# Nanobody variants against an oxidoreductase-like domain-containing protein

The target is an oxidoreductase-like domain-containing protein from Gammaproteobacteria, possibly a single domain of it.

Target sequence: MKPVRKSTTAAMSELIEQTRLVIPFDAPVASLCNGPCTGCSKKLLDFLDMELEDWESRLQQGEEPKLGDIQKLAKRCKKIYRVLEGNGLISDHLRSQTASGS

Starting nanobody: EVQLLESGGGEVQPGGSLRLSCAASGFPFSLFWMSWYRQAPGKQREWVSYIRTSGSTEYAESVKGRFTISRDNAKNTLYLQMSSLRAEDTAVYYCAKLKRAKPPDLGPDAAAVWGQGTLVTVKP

Predicted starting complex, target first:
């Protein structure tokens, strides 16, 4: 087997990890609805969280994602990140994440 | 079938060091966060440390600076280097595969699979 720096399984795993680090999946419901409720932030987080869990299960089962699967998930993650950023939900979360690791 | 087999436990004096190993099989080890937990007699299983797929680490405050988690993806092996051991570190240590990257909390439900555990005893 040829050593591969970034197989599709490694790329998907890395995408899942980075998404879970930058997206505030564990934010309290009160912080998600602070002020005029944009309505979608909790639903967006729950939906994405479910998709990431599904991919983690599929990776455990040995499934190899297609490149298109990685591209579609990455695009969705980026779109959700922008919505959360526009709602002010990103900067405090990222600050707390960098306190313990490089 | 996912299997996790811990080893390296034993008796040690306060201030001593011990290295735990966990041999993993049955899943693509390098793609998942791995963790150590421990359970002292009469207490709930508690999180000790995890290591991300990238190699980045986190530690419970009670062990920070004394324990070092590491992984060797080529050998499918997780390690815990323990130093400056104290009586309160006496516990059965469990290797765990986490259900997901970045669990929302680190209670025992964060783990998908457990090893059988290895006993670490720090003599008083």
């Amino acid at each position: 087997m040829k050593p591969v720096r970034k197989s599709t399984t490694a790329a998907m795993s890395e995408l899942i990890e980075q998404t879970r680090l930058v997206i505030p999946f564990d934010a309290p419901v009160a912080s998600l609805c602070n002020g005029p409720c944009t309505g979608c932030s909790k639903k967006l987080l729950d939906f994405l969280d479910m998709e990431l869990e599904d991919w983690e299960s599929r990776l455990q089962q040995g499934e190899e994602p297609k490149l298109g699967d990685i591209q579609k998930l990455a695009k969705r993650c980026k779109k959700i990140y922008r919505v959360l950023e526009g709602n002010g939900l990103i900067s405090d979360h990222l600050r707390s994440q960098t306190a313990s690791g490089s | 079938e996912v299997q996790l087999l811990e080893s390296g436990g034993g008796e040690v004096q306060p201030g001593g060091s011990l290295r735990l190993s966990c041999a993993a099989s049955g899943f693509p080890f390098s793609l998942f966060w791995m963790s150590w937990y421990r359970q002292a007699p009469g207490k709930q299983r508690e999180w000790v440390s995890y290591i991300r797929t990238s190699g980045s680490t986190e530690y419970a405050e009670s062990v920070k600076g004394r324990f070092t988690i590491s992984r060797d993806n080529a050998k499918n092996t997780l390690y815990l280097q323990m130093s400056s051991l104290r009586a309160e570190d006496t516990a059965v240590y469990y290797c765990a595969k986490l259900k997901r990257a970045k669990p929302p909390d680190l209670g025992p439900d964060a783990a998908a699979v457990w090893g059988q555990g290895t006993l670490v005893t720090v003599k008083p």

The site is mostly helical. It includes the target's acidic E17, D49, E53 and E56, basic R20, hydrophobic L21 and L59, and polar T9, S13 and Q60, with acidic D26 on a loop. Numbering is sequential along each chain and follows no antibody scheme.

Each mutant is made from the incumbent, the best nanobody so far, and compared with it. All structures and outcomes are computed predictions, untested by experiment.

## 1. What does K102S do in CDR3?

Result: K102S is predicted to destabilize the complex greatly. Binder K102 lies against target R20 and L21 and forms a salt bridge with target D26. Serine has neither lysine's reach nor its charge, which may explain the loss, but the mutant cannot be placed reliably.

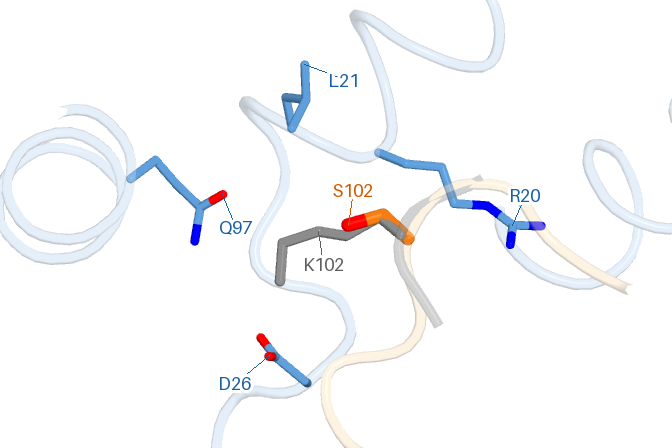
K102S overlaid on the incumbent's pose, with the old side chain gray, the new one orange and target R20, L21, D26 and Q97 blue. Here and below, any dashes link polar atoms that lie close in one sampled model; a bond that most other predictions lack is treated as absent in the text.

## 2. How does R52W fare in CDR2?

Result: A large destabilization is predicted. Binder R52 rests against target E17 and L21, while the mutant has no dependable pose. A flexible, positive side chain plausibly suits this partly acidic patch better than a rigid ring system.

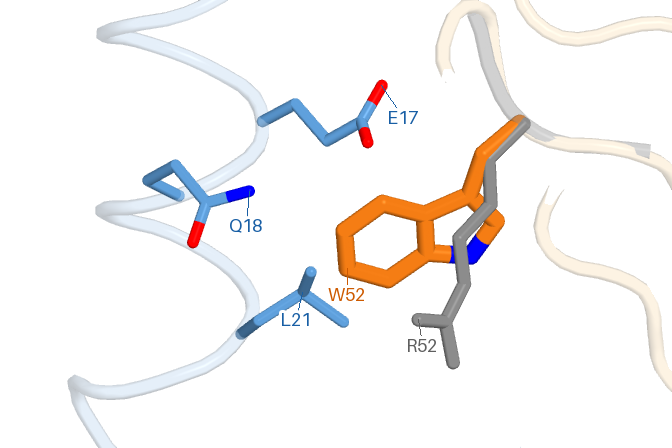
R52W overlaid on the incumbent's pose, near target E17, Q18 and L21.

## 3. What follows from E58L in CDR2?

Result: This edit is predicted to destabilize the complex severely. Binder E58 only grazes target S100, and the mutant's placement is uncertain. So little contact does not explain so large an effect.

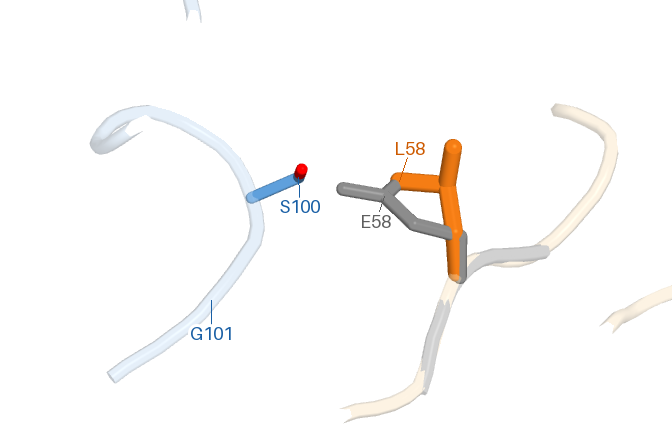
E58L overlaid on the incumbent's pose, near target S100 and G101.

## 4. What does A101H do in CDR3?

Result: Histidine is predicted to destabilize the complex greatly. Binder A101 nestles against target E17 and R20, and its backbone hydrogen-bonds to target R20 and E56. A ring might disturb this close approach, though no reliable pose shows how.

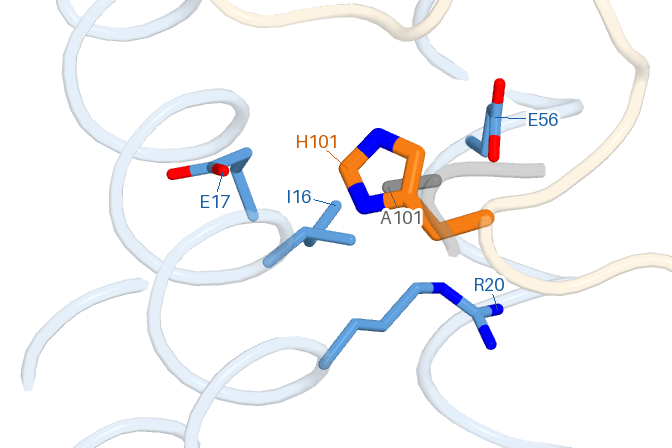
A101H with target I16, E17, R20 and E56.

## 5. What happens when K102E reverses a charge?

Result: The complex is predicted to be strongly destabilized, and its arrangement is unclear. Glutamate cannot replace the lysine's salt bridge to target D26 and might repel that residue instead.

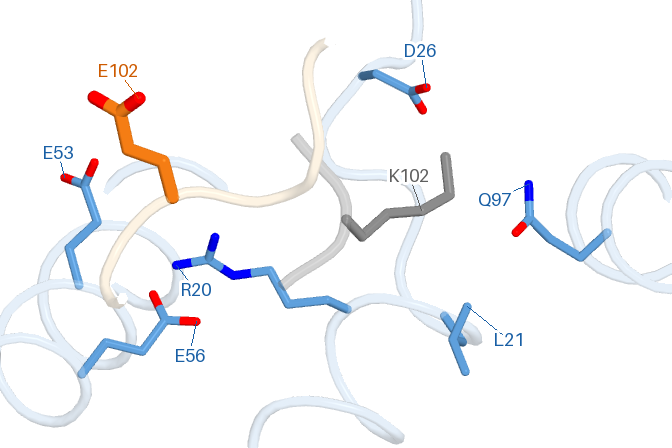
K102E overlaid on the incumbent's pose, near target R20, L21 and D26.

## 6. How does A101V fare?

Result: Valine is predicted to destabilize the complex sharply. No trustworthy pose emerges. Branching next to the main chain may interfere with the backbone hydrogen bonds that alanine makes to target R20 and E56.

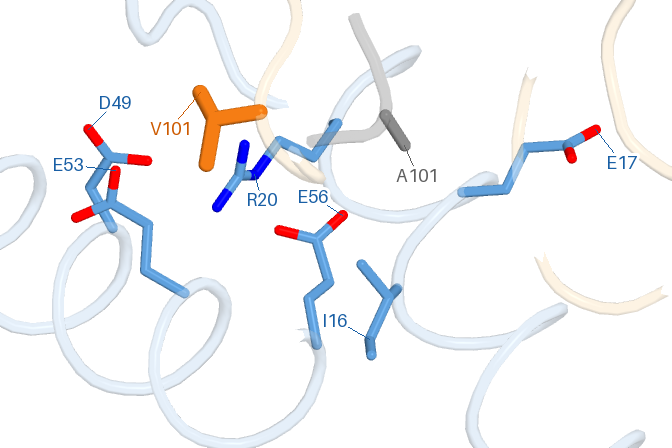
A101V overlaid on the incumbent's pose, near target E17, R20 and E56.

## 7. What is the effect of A101R?

Result: Arginine is predicted to destabilize the complex, though less than histidine or valine. Its flexibility might soften the cost of replacing alanine beside target E17 and R20, but its own contacts cannot be assigned.

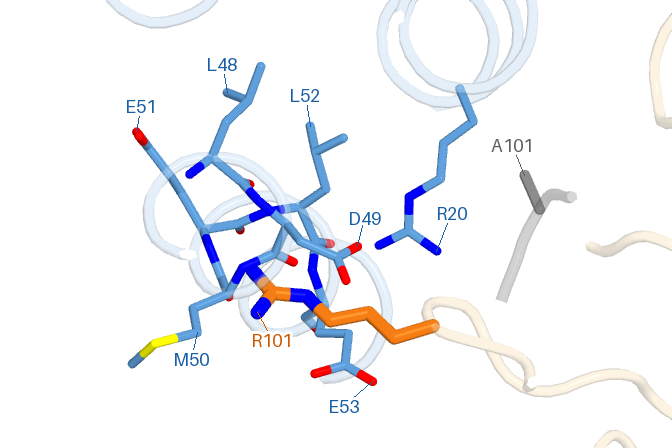
A101R overlaid on the incumbent's pose, near target R20, D49 and E53.

## 8. What does K102F do?

Result: The prediction is a greatly destabilized complex, with no well-defined pose. Phenylalanine could in principle pack against target L21, but hydrophobic bulk seems a poor substitute for lysine's flexible chain and polar tip.

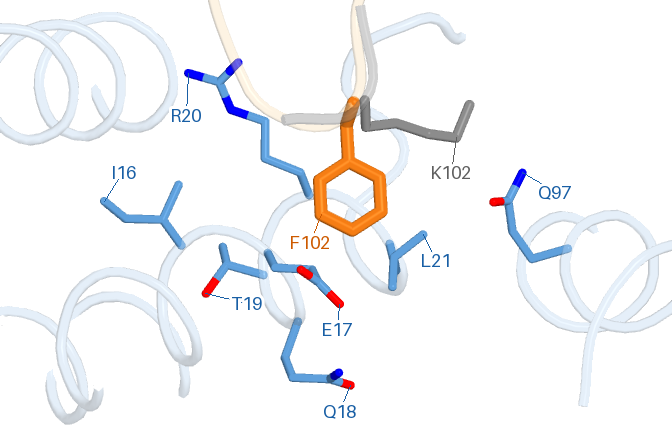
K102F overlaid on the incumbent's pose, near target E17, R20 and L21.

## 9. How does K102T compare with the incumbent?

Result: K102T is predicted to destabilize the complex heavily. Short, branched threonine probably cannot span lysine's contacts with target R20, L21 and D26, although where the mutant sits is unresolved.

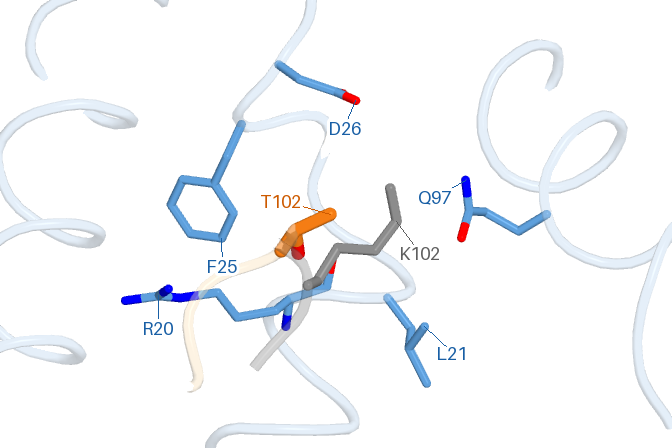
K102T overlaid on the incumbent's pose, near target R20, L21 and D26.

## 10. What follows from A101L?

Result: Leucine is predicted to destabilize the complex. Without a credible pose, the fate of the backbone bonds to target R20 and E56 is unknown. Leucine costs less than the smaller valine, so size alone does not explain this position.

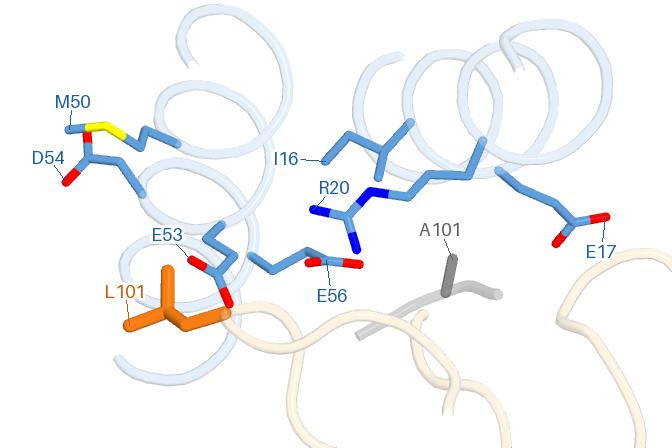
A101L overlaid on the incumbent's pose, near target E17, R20 and E56.

## 11. What does P104K do in CDR3?

Result: P104K is predicted to stabilize the complex, and this mutant replaces the starting design as incumbent. Proline only brushes target D26, whereas lysine packs against it and forms a salt bridge with target D49. The added charge pair probably contributes, and removing proline may also let the loop adjust.

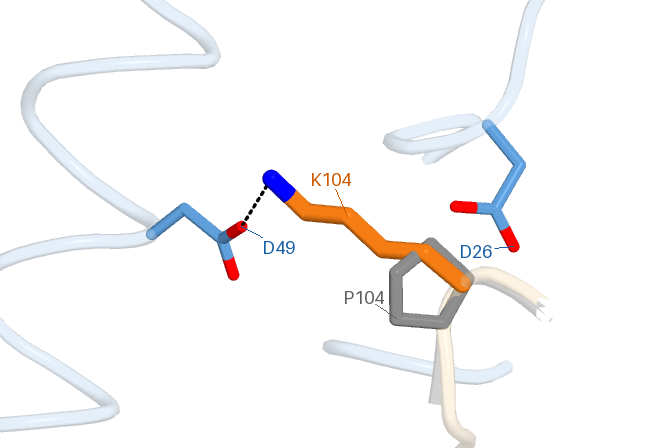
P104K with target D26 and D49.

## 12. How does L31N fare in CDR1?

Result: Relative to the new incumbent, L31N is predicted to destabilize the complex greatly. Binder L31 leans on target T9 and S13, with a backbone hydrogen bond to S13. The mutant's geometry is uncertain, but polar asparagine may lack the nonpolar surface this packing needs.

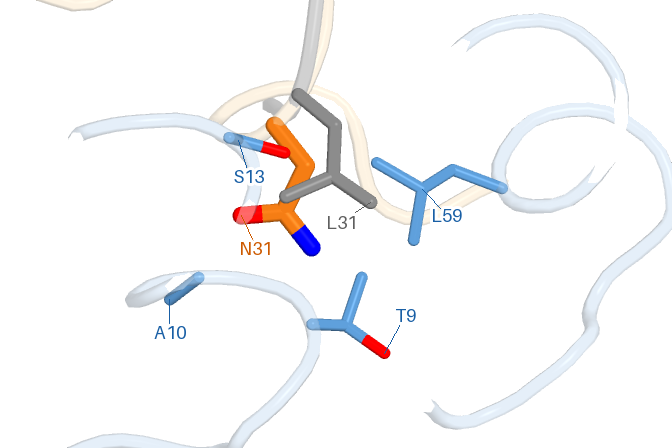
L31N with target T9, A10, S13 and L59.

## 13. What is the effect of L31K?

Result: Lysine is predicted to destabilize the complex severely, leaving no convincing pose. Together with asparagine, it suggests that the patch at target T9 and S13 prefers hydrophobic leucine to a polar or charged group.

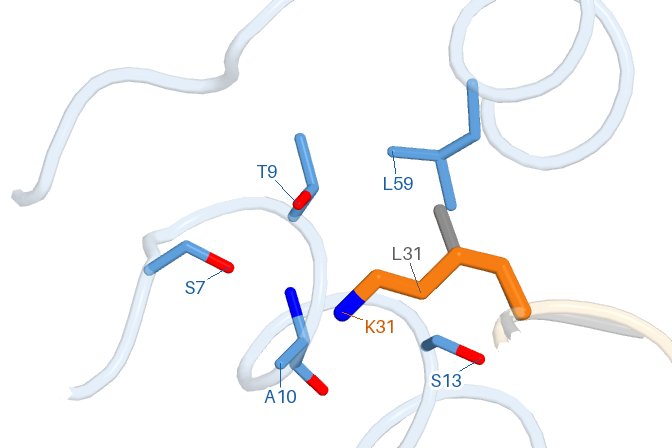
L31K overlaid on the incumbent's pose, near target T9, S13 and L59.

## 14. What happens with A101G?

Result: A large destabilization is predicted, and the mutant cannot be positioned with confidence. Glycine removes the methyl group of a residue that touches target E17. It may also loosen the backbone that bonds to target R20 and E56.

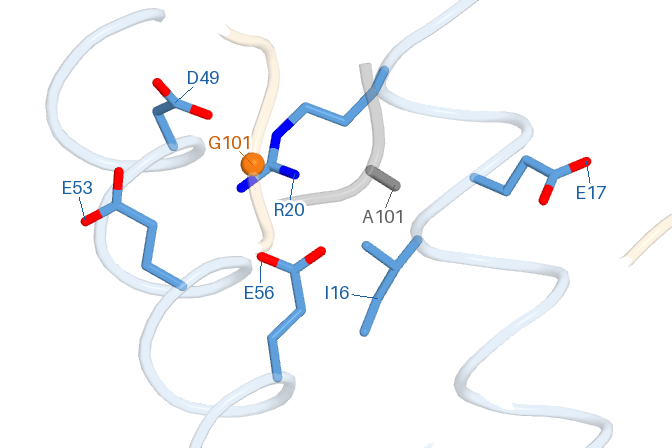
A101G overlaid on the incumbent's pose, near target E17, R20 and E56.

## 15. What does K102N do?

Result: Asparagine is predicted to destabilize the complex. In this incumbent, K102 packs against target R20 and L21 without the earlier D26 salt bridge. Asparagine keeps that packing and adds a hydrogen bond to the R20 backbone. However, hydrogen bonds from binder S54 to target E17 and from the binder's A101 backbone to target R20 disappear, perhaps outweighing the local gain.

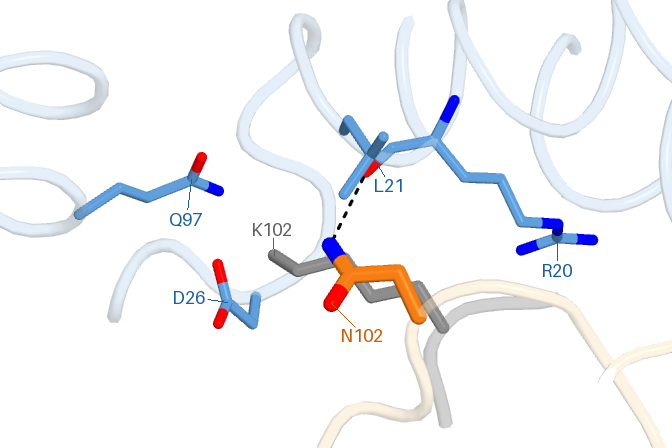
K102N with target R20, L21, D26 and Q97.

## 16. How does A112N fare in CDR3?

Result: The edit is predicted to stabilize the complex and joins P104K in the incumbent. Alanine makes no persistent target contact, while asparagine's longer, polar side chain hydrogen-bonds to target Q60. This bond may account for the gain, which comes despite lost hydrogen bonds to target E17 from binder S54 and the backbone of binder T53.

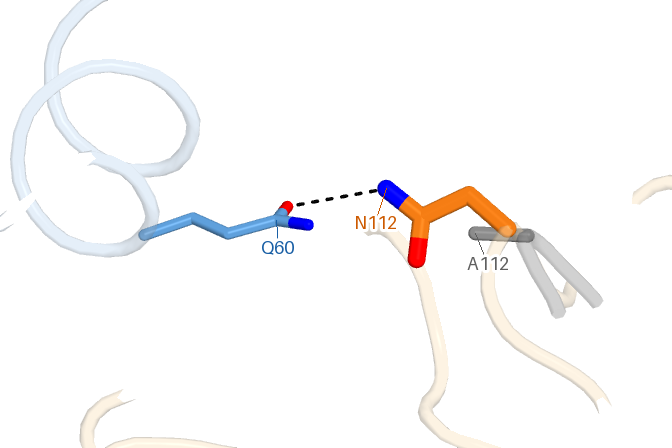
A112N with target Q60.

## 17. What follows from K102D?

Result: Aspartate is predicted to destabilize the complex greatly. It retains lysine's contact with target L21 but loses the packing against target R20. As with glutamate, negative charge near target D26 may add to the cost.

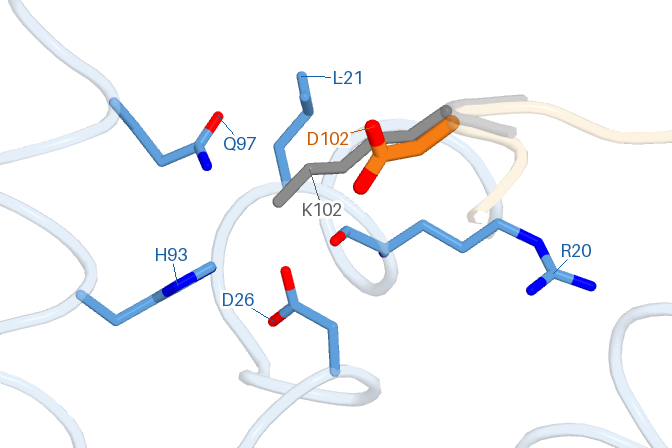
K102D with target R20, L21, D26, H93 and Q97.

## 18. What does K99Y do in CDR3?

Result: K99Y is predicted to destabilize the complex strongly. Binder K99 only skims target E56; tyrosine finds no lasting contact, and the nanobody shifts on the target. Lysine might help through its charge or by shaping the loop, but direct contacts do not explain the result.

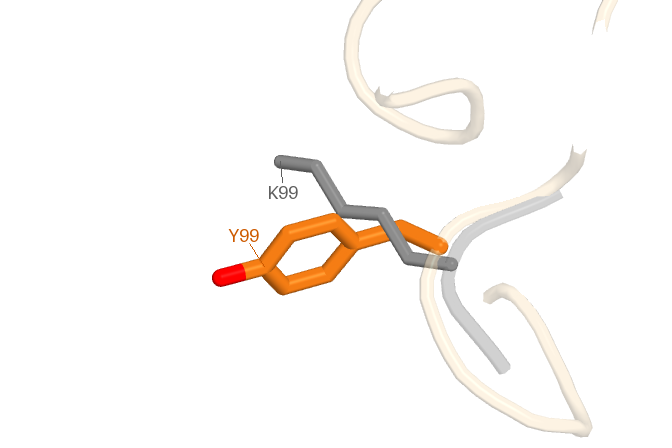
K99Y with the incumbent laid onto the mutant's pose and no target residue near enough to draw.

## The best design

The best design in the series is P104K+A112N. Together these edits are predicted to stabilize the complex greatly relative to the start, and the interface is modelled with moderate confidence.

Final nanobody: EVQLLESGGGEVQPGGSLRLSCAASGFPFSLFWMSWYRQAPGKQREWVSYIRTSGSTEYAESVKGRFTISRDNAKNTLYLQMSSLRAEDTAVYYCAKLKRAKPKDLGPDAANVWGQGTLVTVKP

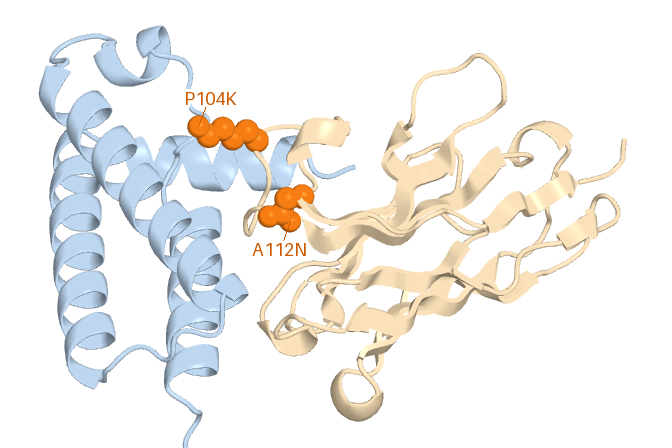
The whole final complex, with the target pale blue, the nanobody pale orange and the side chains from P104K+A112N as orange spheres.

## What this target wants from a binder

The predictions favor positive CDR3 side chains facing the target's acids: binder R100 pairs with target D49 and E53 despite lying near target R20, and binder K104 also pairs with D49. Hydrogen-bonding side chains serve two other spots, with binder W33 and T53 meeting target E17, and binder K97 and N112 meeting target Q60.

Nonpolar packing comes from CDR1, where L31 covers target T9, S13 and L59, and binder P28 and F32 rest on target Q60. The models also favor alanine at binder position 101, whose backbone bonds to target R20 and E56, and the binder's long, flexible R52 and K102 against target L21. The roles of unedited positions rest on modelled contacts alone.

The predictions argue against polar replacements for binder L31, tryptophan at 52, either enlarging or removing the side chain at 101, and short, aromatic or acidic residues at 102. They also favor keeping binder E58 and K99, where the replacements tried are very costly even though the original residues hardly touch the target.